Mutating a nanobody against a YCII-related domain-containing protein

The target was a YCII-related domain-containing protein from Micrococcales, or possibly one domain of it: MALFAVQYTYTDDADLVATFRPEHREFLSALHAEGTLLLSGPLGGTPGGLLVLTAESDAAALAALDADPFLRESVIVDRVAREWTVVIGEVPGA

The starting binder was this nanobody, numbered sequentially along its chain: DVQLQASGGGSVQAGGSLRLSCVASQNVESLKVPGWYRQVPGSQRERVALIYKDKQRYAGSVEGRFTISRDNAKNSIYLQMNNLKPEDSAVYYCRAIDDDSYWGQGTQVTVSS

All structures and outcomes described here are a model's predictions, plausible but never measured.

Round 1 introduced Arg57→Lys and Ile97→Leu, and the predicted interaction with the target suffered. In the binder, Arg57 of CDR2 had only grazed target Leu16, while Ile97 of CDR3 had rested against target Phe20. The variant could not be placed reliably. Leucine branches differently from isoleucine and may have fitted the aromatic ring less well, but neither mutation was tested alone. The starting design remained the parent sequence.

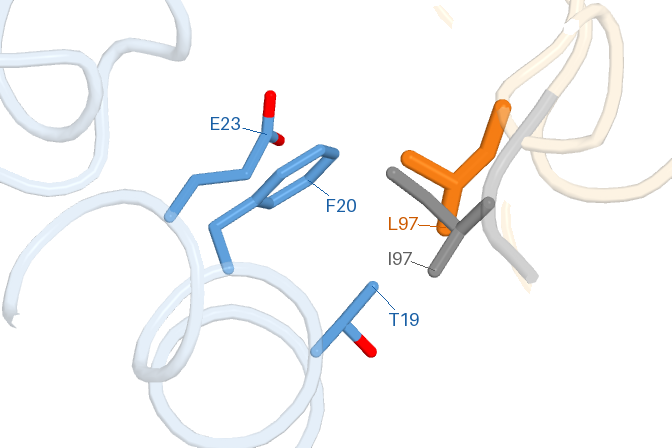
Ile97→Leu near target Thr19, Phe20 and Glu23, with the old side chain gray, the new one orange and target residues blue. In every panel, a dashed line is a polar contact in that particular model; a bond that most other predictions lack is treated as absent in the text.

In round 2, Tyr52→Ser and Ser101→Thr made the binder bind worse in the model. Its Tyr52, in CDR2, had lain against target Asp13 and Leu16, hydrogen bonding to the former and to the backbone of the latter. Ser101, in CDR3, had hardly reached target Glu23. No dependable complex emerged, perhaps because serine keeps a hydroxyl but lacks tyrosine's reach and surface. Both mutations were dropped.

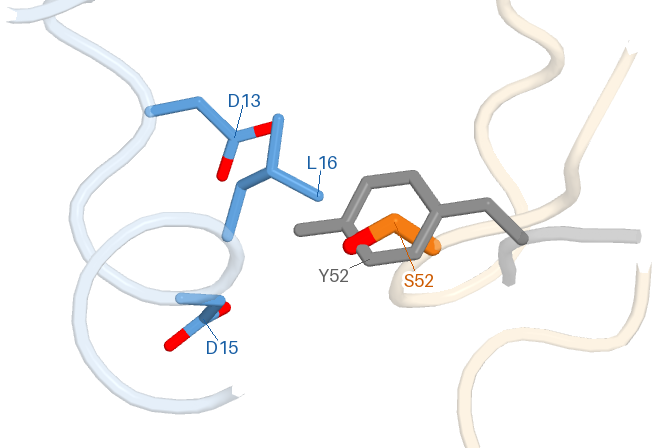
Tyr52→Ser beside target Asp13, Asp15 and Leu16.

Where Arg95→Glu and Ser101→Arg were made, in round 3, predicted affinity slipped. The binder's Arg95, in CDR3, had formed a salt bridge with target Glu23 while sitting near the like charge of target Arg72. Reversing its charge could have exchanged one repulsion for another, though the variant's position was too uncertain to tell. The parent sequence stood.

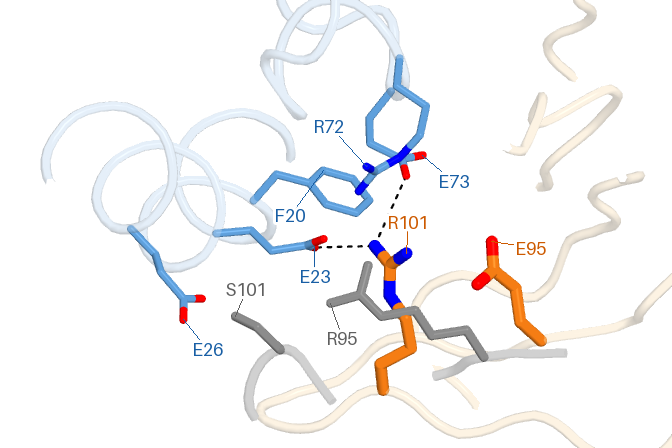
Arg95→Glu and Ser101→Arg with target Phe20, Glu23, Glu26, Arg72 and Glu73.

As far as modelled binding went, round 4's Arg95→Leu and Ser101→Leu were roughly neutral. The binder's Leu95 had no lasting contact, but Leu101 settled against target Pro22, Glu23 and Glu26. The binder shifted: its Tyr37 left target Arg72 and moved its hydrogen bond from Glu73 to Glu23, its Val33 lost target Thr19, and its Arg47 approached the positive charge of target Arg72. Gains and losses apparently cancelled, and the pair was not kept.

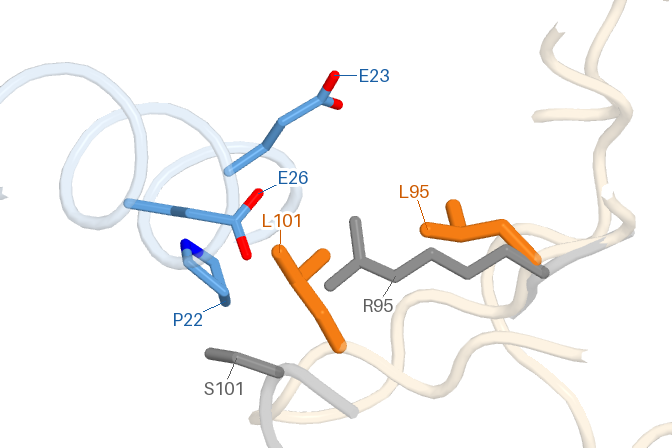
Ser101→Leu and Arg95→Leu with target Pro22, Glu23 and Glu26, the old binder superimposed on the new pose.

Following Val33→Pro, Leu50→Trp and Ile97→Val in round 5, the complex was predicted to be less stable. The binder's Val33, in CDR1, had leaned on target Thr19 and shared Phe20 with Ile97, while Leu50, in CDR2, had brushed target Glu73. No clear binding arrangement remained. Proline restricts the backbone, tryptophan adds bulk and valine shortens a side chain, and any of these might have hurt. All were discarded.

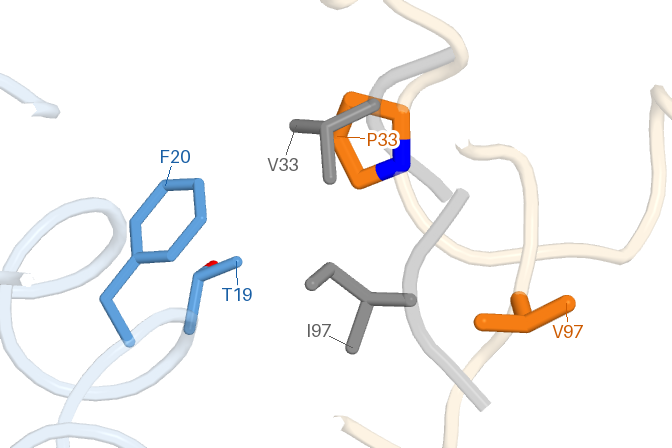
Val33→Pro and Ile97→Val near target Thr19 and Phe20, overlaid on the parent's pose.

With Arg57→Ile and Arg95→Asn, in round 6, the binder was expected to bind less avidly. The mutations removed two positive charges, including the partner of target Glu23, and replaced a residue that had lightly touched target Leu16. Without a trustworthy placement of the variant, the cause stayed open. Neither was retained.

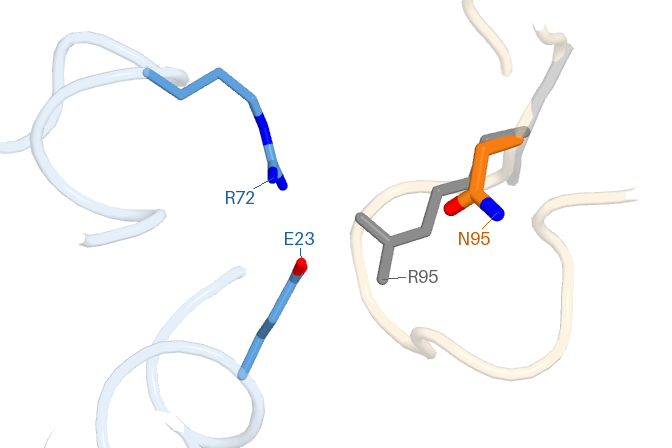
Arg95→Asn near target Glu23 and Arg72, overlaid on the parent's pose.

Round 7 tried Val33→Gln and Leu50→Lys, and the computed interaction weakened. Polar side chains replaced hydrophobic ones that had met target Thr19 and Phe20 and, marginally, Glu73. Lysine might seem a good partner for that glutamate, but no credible complex appeared. The cost of partly burying polar groups was one possible explanation. The parent sequence was unchanged.

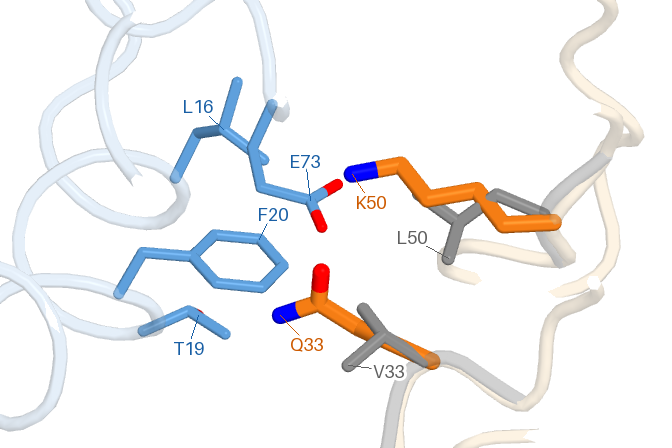
Val33→Gln and Leu50→Lys with target Leu16, Thr19, Phe20 and Glu73, shown in the parent's pose.

In round 8, Val33→Ile, Arg57→Tyr and Ile97→Val made for a poorer predicted binder. Both binder residues resting on target Phe20 changed size, one growing and one shrinking, and a ring replaced the arginine near target Leu16. The model could not settle on an orientation, suggesting that keeping Phe20's neighbors hydrophobic was not enough. The mutations were set aside.

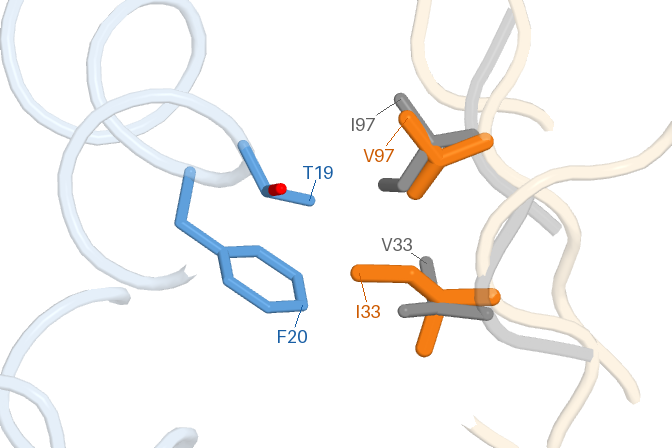
Val33→Ile and Ile97→Val beside target Thr19 and Phe20, shown in the parent's pose.

Where round 9 combined Val33→Ile, Tyr52→Ser and Ile97→Leu, modelled affinity fell. The binder gave up the tyrosine that had bonded to target Asp13 and Leu16, reshaped both partners of target Phe20, and had no well-defined placement. Each mutation had already appeared in a weaker variant, but always in company, so blame could not be divided. None was kept.

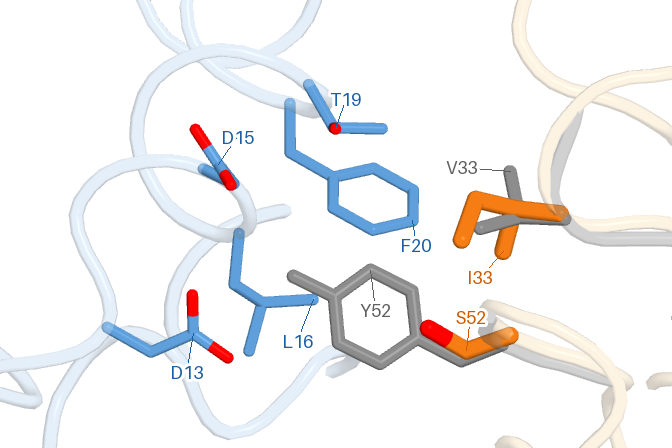
Tyr52→Ser and Val33→Ile with target Asp13, Asp15, Leu16, Thr19 and Phe20, overlaid on the parent's pose.

For predicted binding, Val33→Trp and Tyr52→Lys in round 10 were beneficial. The binder's Trp33 hydrogen bonded to target Asp15 and lay against Leu16 and Thr19, where valine had met Thr19 and Phe20. Lys52 lost tyrosine's contacts but took over the salt bridge to Asp15 from binder Lys53. Elsewhere, binder Lys55 paired with target Asp13, Leu50 reached target Phe20, and Arg47 moved a hydrogen bond from the target's Glu73 backbone to Ser74. Hydrogen bond donors and positive charge plausibly suited the two aspartates. This variant became the parent sequence.

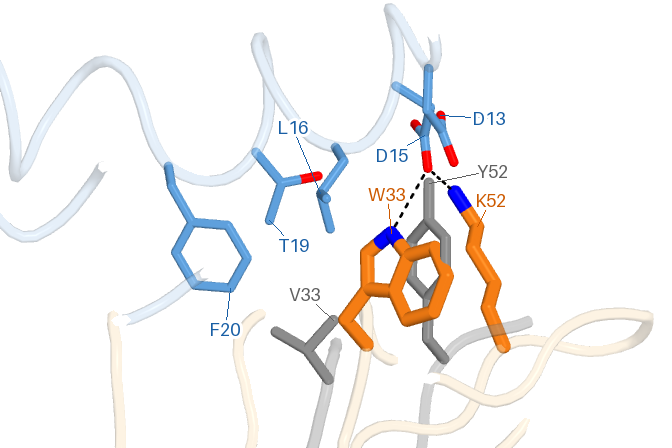
Val33→Trp and Tyr52→Lys with target Asp13, Asp15, Leu16, Thr19 and Phe20.

Following Lys52→His, Gln56→Leu and Ile97→Ser in round 11, the modelled complex was less stable. The binder's Lys52 had paired with target Asp15, Ile97 had covered target Thr19 and Phe20, and Gln56, in CDR2, had made no persistent contact. The new contacts could not be resolved, but a small polar serine seemed a poor substitute beside an aromatic ring. The parent sequence was retained.

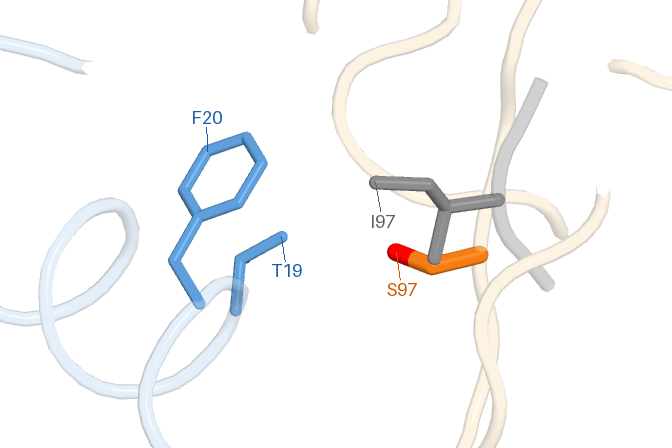
Ile97→Ser beside target Thr19 and Phe20.

In round 12, Leu31→Phe, Trp33→Ala and Lys52→His made the binder bind better, by prediction. Its position 31, in CDR1, had no stable contact before or after. Ala33 lost tryptophan's hydrogen bond and only skimmed target Thr19 and Phe20. His52 gave up the salt bridge but nestled against target Asp15, Leu16 and Thr19, hydrogen bonding to Thr19. Binder Arg47 returned from target Ser74 to the Glu73 backbone, while binder Lys55 and Arg57 lost their hold on target Asp13 and Leu16, respectively.

Histidine had also appeared in round 11, so its value probably depended on context: alanine may have cleared room for it, and Ile97 was intact here. All three mutations were carried forward.

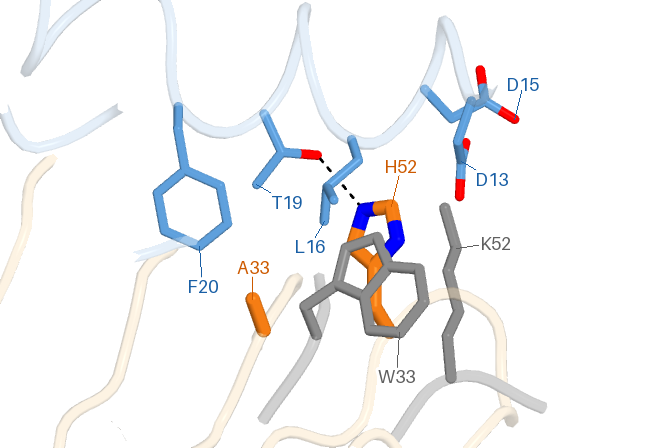
Lys52→His and Trp33→Ala with target Asp13, Asp15, Leu16, Thr19 and Phe20.

Where Lys53→His, Arg57→His and Arg95→Asn were made, in round 13, predicted affinity dropped sharply. In the parent, Lys53 of CDR2 had touched target Asp15, Arg57 had grazed target Asp13 and Leu16, and Arg95 had formed salt bridges with target Glu23 and Glu73. Removing three positive charges opposite an acidic surface may have been too much, although no reliable structure showed this. The variant was discarded.

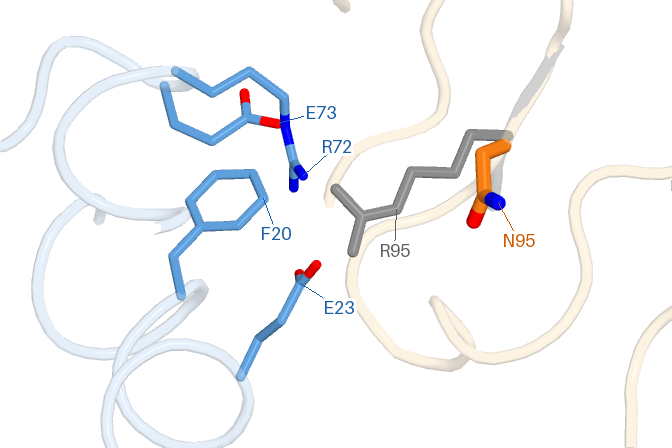
Arg95→Asn with target Phe20, Glu23, Arg72 and Glu73, shown in the parent's pose.

With His52→Glu and Lys53→Asn, in round 14, the binder was expected to hold the target less avidly. Its Glu52 kept the hydrogen bond to target Thr19 and still met Asp15 but lost Leu16, and its Asn53 scarcely reached Asp15. Binder Arg57 regained target Leu16, while binder Arg95 lost its salt bridge to target Glu73. Adding a negative charge and removing a positive one beside an aspartate probably cost more than the surviving contacts could repay. Neither mutation was kept.

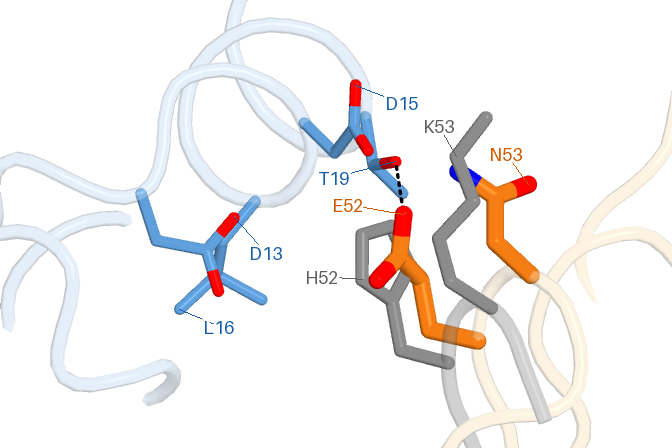
His52→Glu and Lys53→Asn with target Asp13, Asp15, Leu16 and Thr19.

Round 15 brought Ala33→Gly and Ile97→Gly, and the predicted interaction suffered badly. The binder's Ala33 had skimmed target Thr19 and Phe20, and its Ile97 had pressed against that same ring. The variant found no definite position. Glycine offers no side chain and loosens the backbone, so lost hydrophobic contact and floppier loops could both have contributed. The parent sequence stayed as it was.

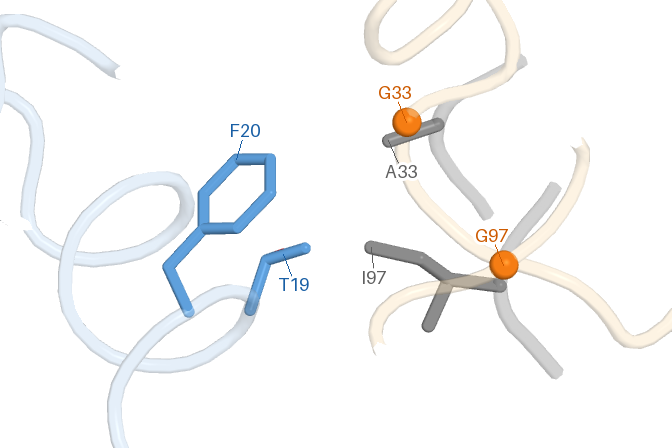
Ile97→Gly and Ala33→Gly near target Thr19 and Phe20, overlaid on the parent's pose.

In round 16, Arg57→Lys and Arg95→Ser made the binder bind far better in the model. Its Lys57 only brushed target Asp13. Ser95 made no lasting contact, giving up arginine's salt bridges to target Glu23 and Glu73 but also removing a positive charge from beside target Arg72. Binder Ala33 now settled on target Phe20, and the binder's framework Gln44 reached target Asp66.

Relief of repulsion may have helped, but glutamate, leucine and asparagine at position 95 had also removed the positive charge without a gain, each alongside other mutations. Serine's smaller size may have allowed a closer fit. Lys57 had appeared in round 1's poorer variant, yet neither mutation was isolated, so the credit belonged to the pair. Both entered the parent sequence.

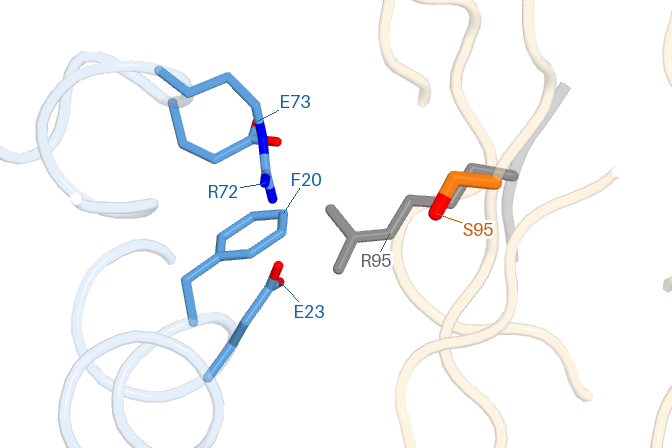
Arg95→Ser with target Phe20, Glu23, Arg72 and Glu73.

Following Ser95→Asn and Ile97→Ser in round 17, the computed complex was far less stable. The binder's Ser95 had held no steady partner, whereas Ile97 had lain against target Phe20, and the variant could not be placed with any certainty. Losing that hydrophobic contact was a plausible cause, though every variant with Asn95 had also fared poorly. Both mutations were dropped.

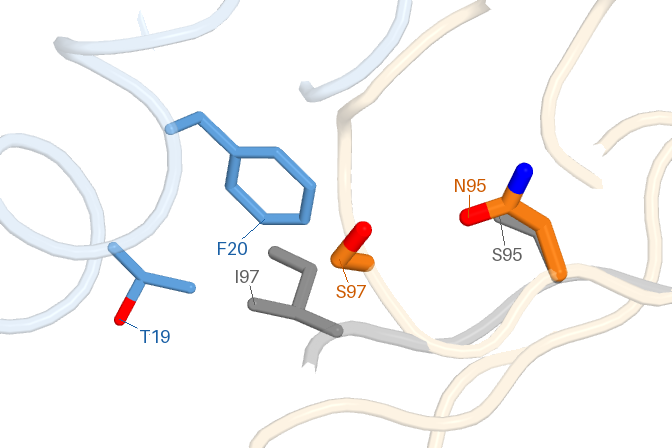
Ile97→Ser and Ser95→Asn near target Thr19 and Phe20, shown in the parent's pose.

The best design came from round 16 and was predicted to bind far better than the start, with a confidently modelled interface. It carried Leu31→Phe, Val33→Ala, Tyr52→His, Arg57→Lys and Arg95→Ser, and its sequence was: DVQLQASGGGSVQAGGSLRLSCVASQNVESFKAPGWYRQVPGSQRERVALIHKDKQKYAGSVEGRFTISRDNAKNSIYLQMNNLKPEDSAVYYCSAIDDDSYWGQGTQVTVSS

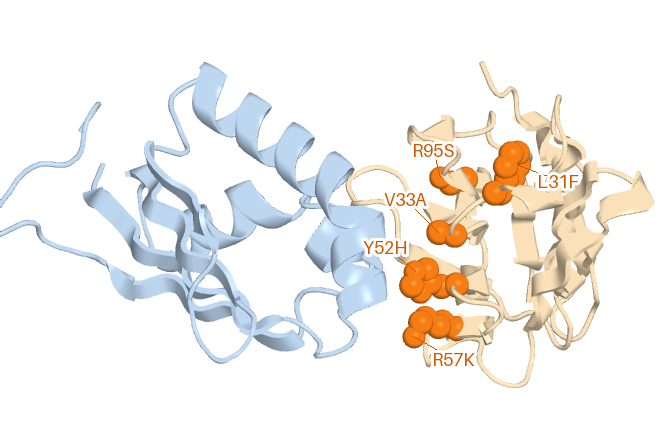
The whole final complex, with the target pale blue, the binder pale orange and side chains that differ from the start as orange spheres.

The predictions favored a hydrophobic patch around target Phe20, formed by binder Ala33, Leu50 and Ile97. Isoleucine at 97 looked worth preserving, since every variant that replaced it fared worse, although it was never mutated alone. Positions 33 and 52 seemed best chosen together: tryptophan with lysine did well, and alanine with histidine, accompanied by Phe31, did better. His52 covered target Asp15, Leu16 and Thr19 and hydrogen bonded to Thr19, with binder Lys53 also beside Asp15.

The favored design had a small, neutral serine at 95, together with lysine at 57, and its Ser101 hydrogen bonded to target Glu23. Its framework supplied the rest: Tyr37 and Trp103 lay against target Arg72, Tyr37 and Arg47 held target Glu73 through hydrogen bonds and a salt bridge, and Gln44 met target Asp66 and Ala67. These framework positions were never varied, so their importance was inferred from contacts alone. The predictions disfavored variants with glycine or polar side chains facing target Phe20, an acidic residue beside target Asp15, asparagine at binder position 95, or several positive charges removed at once.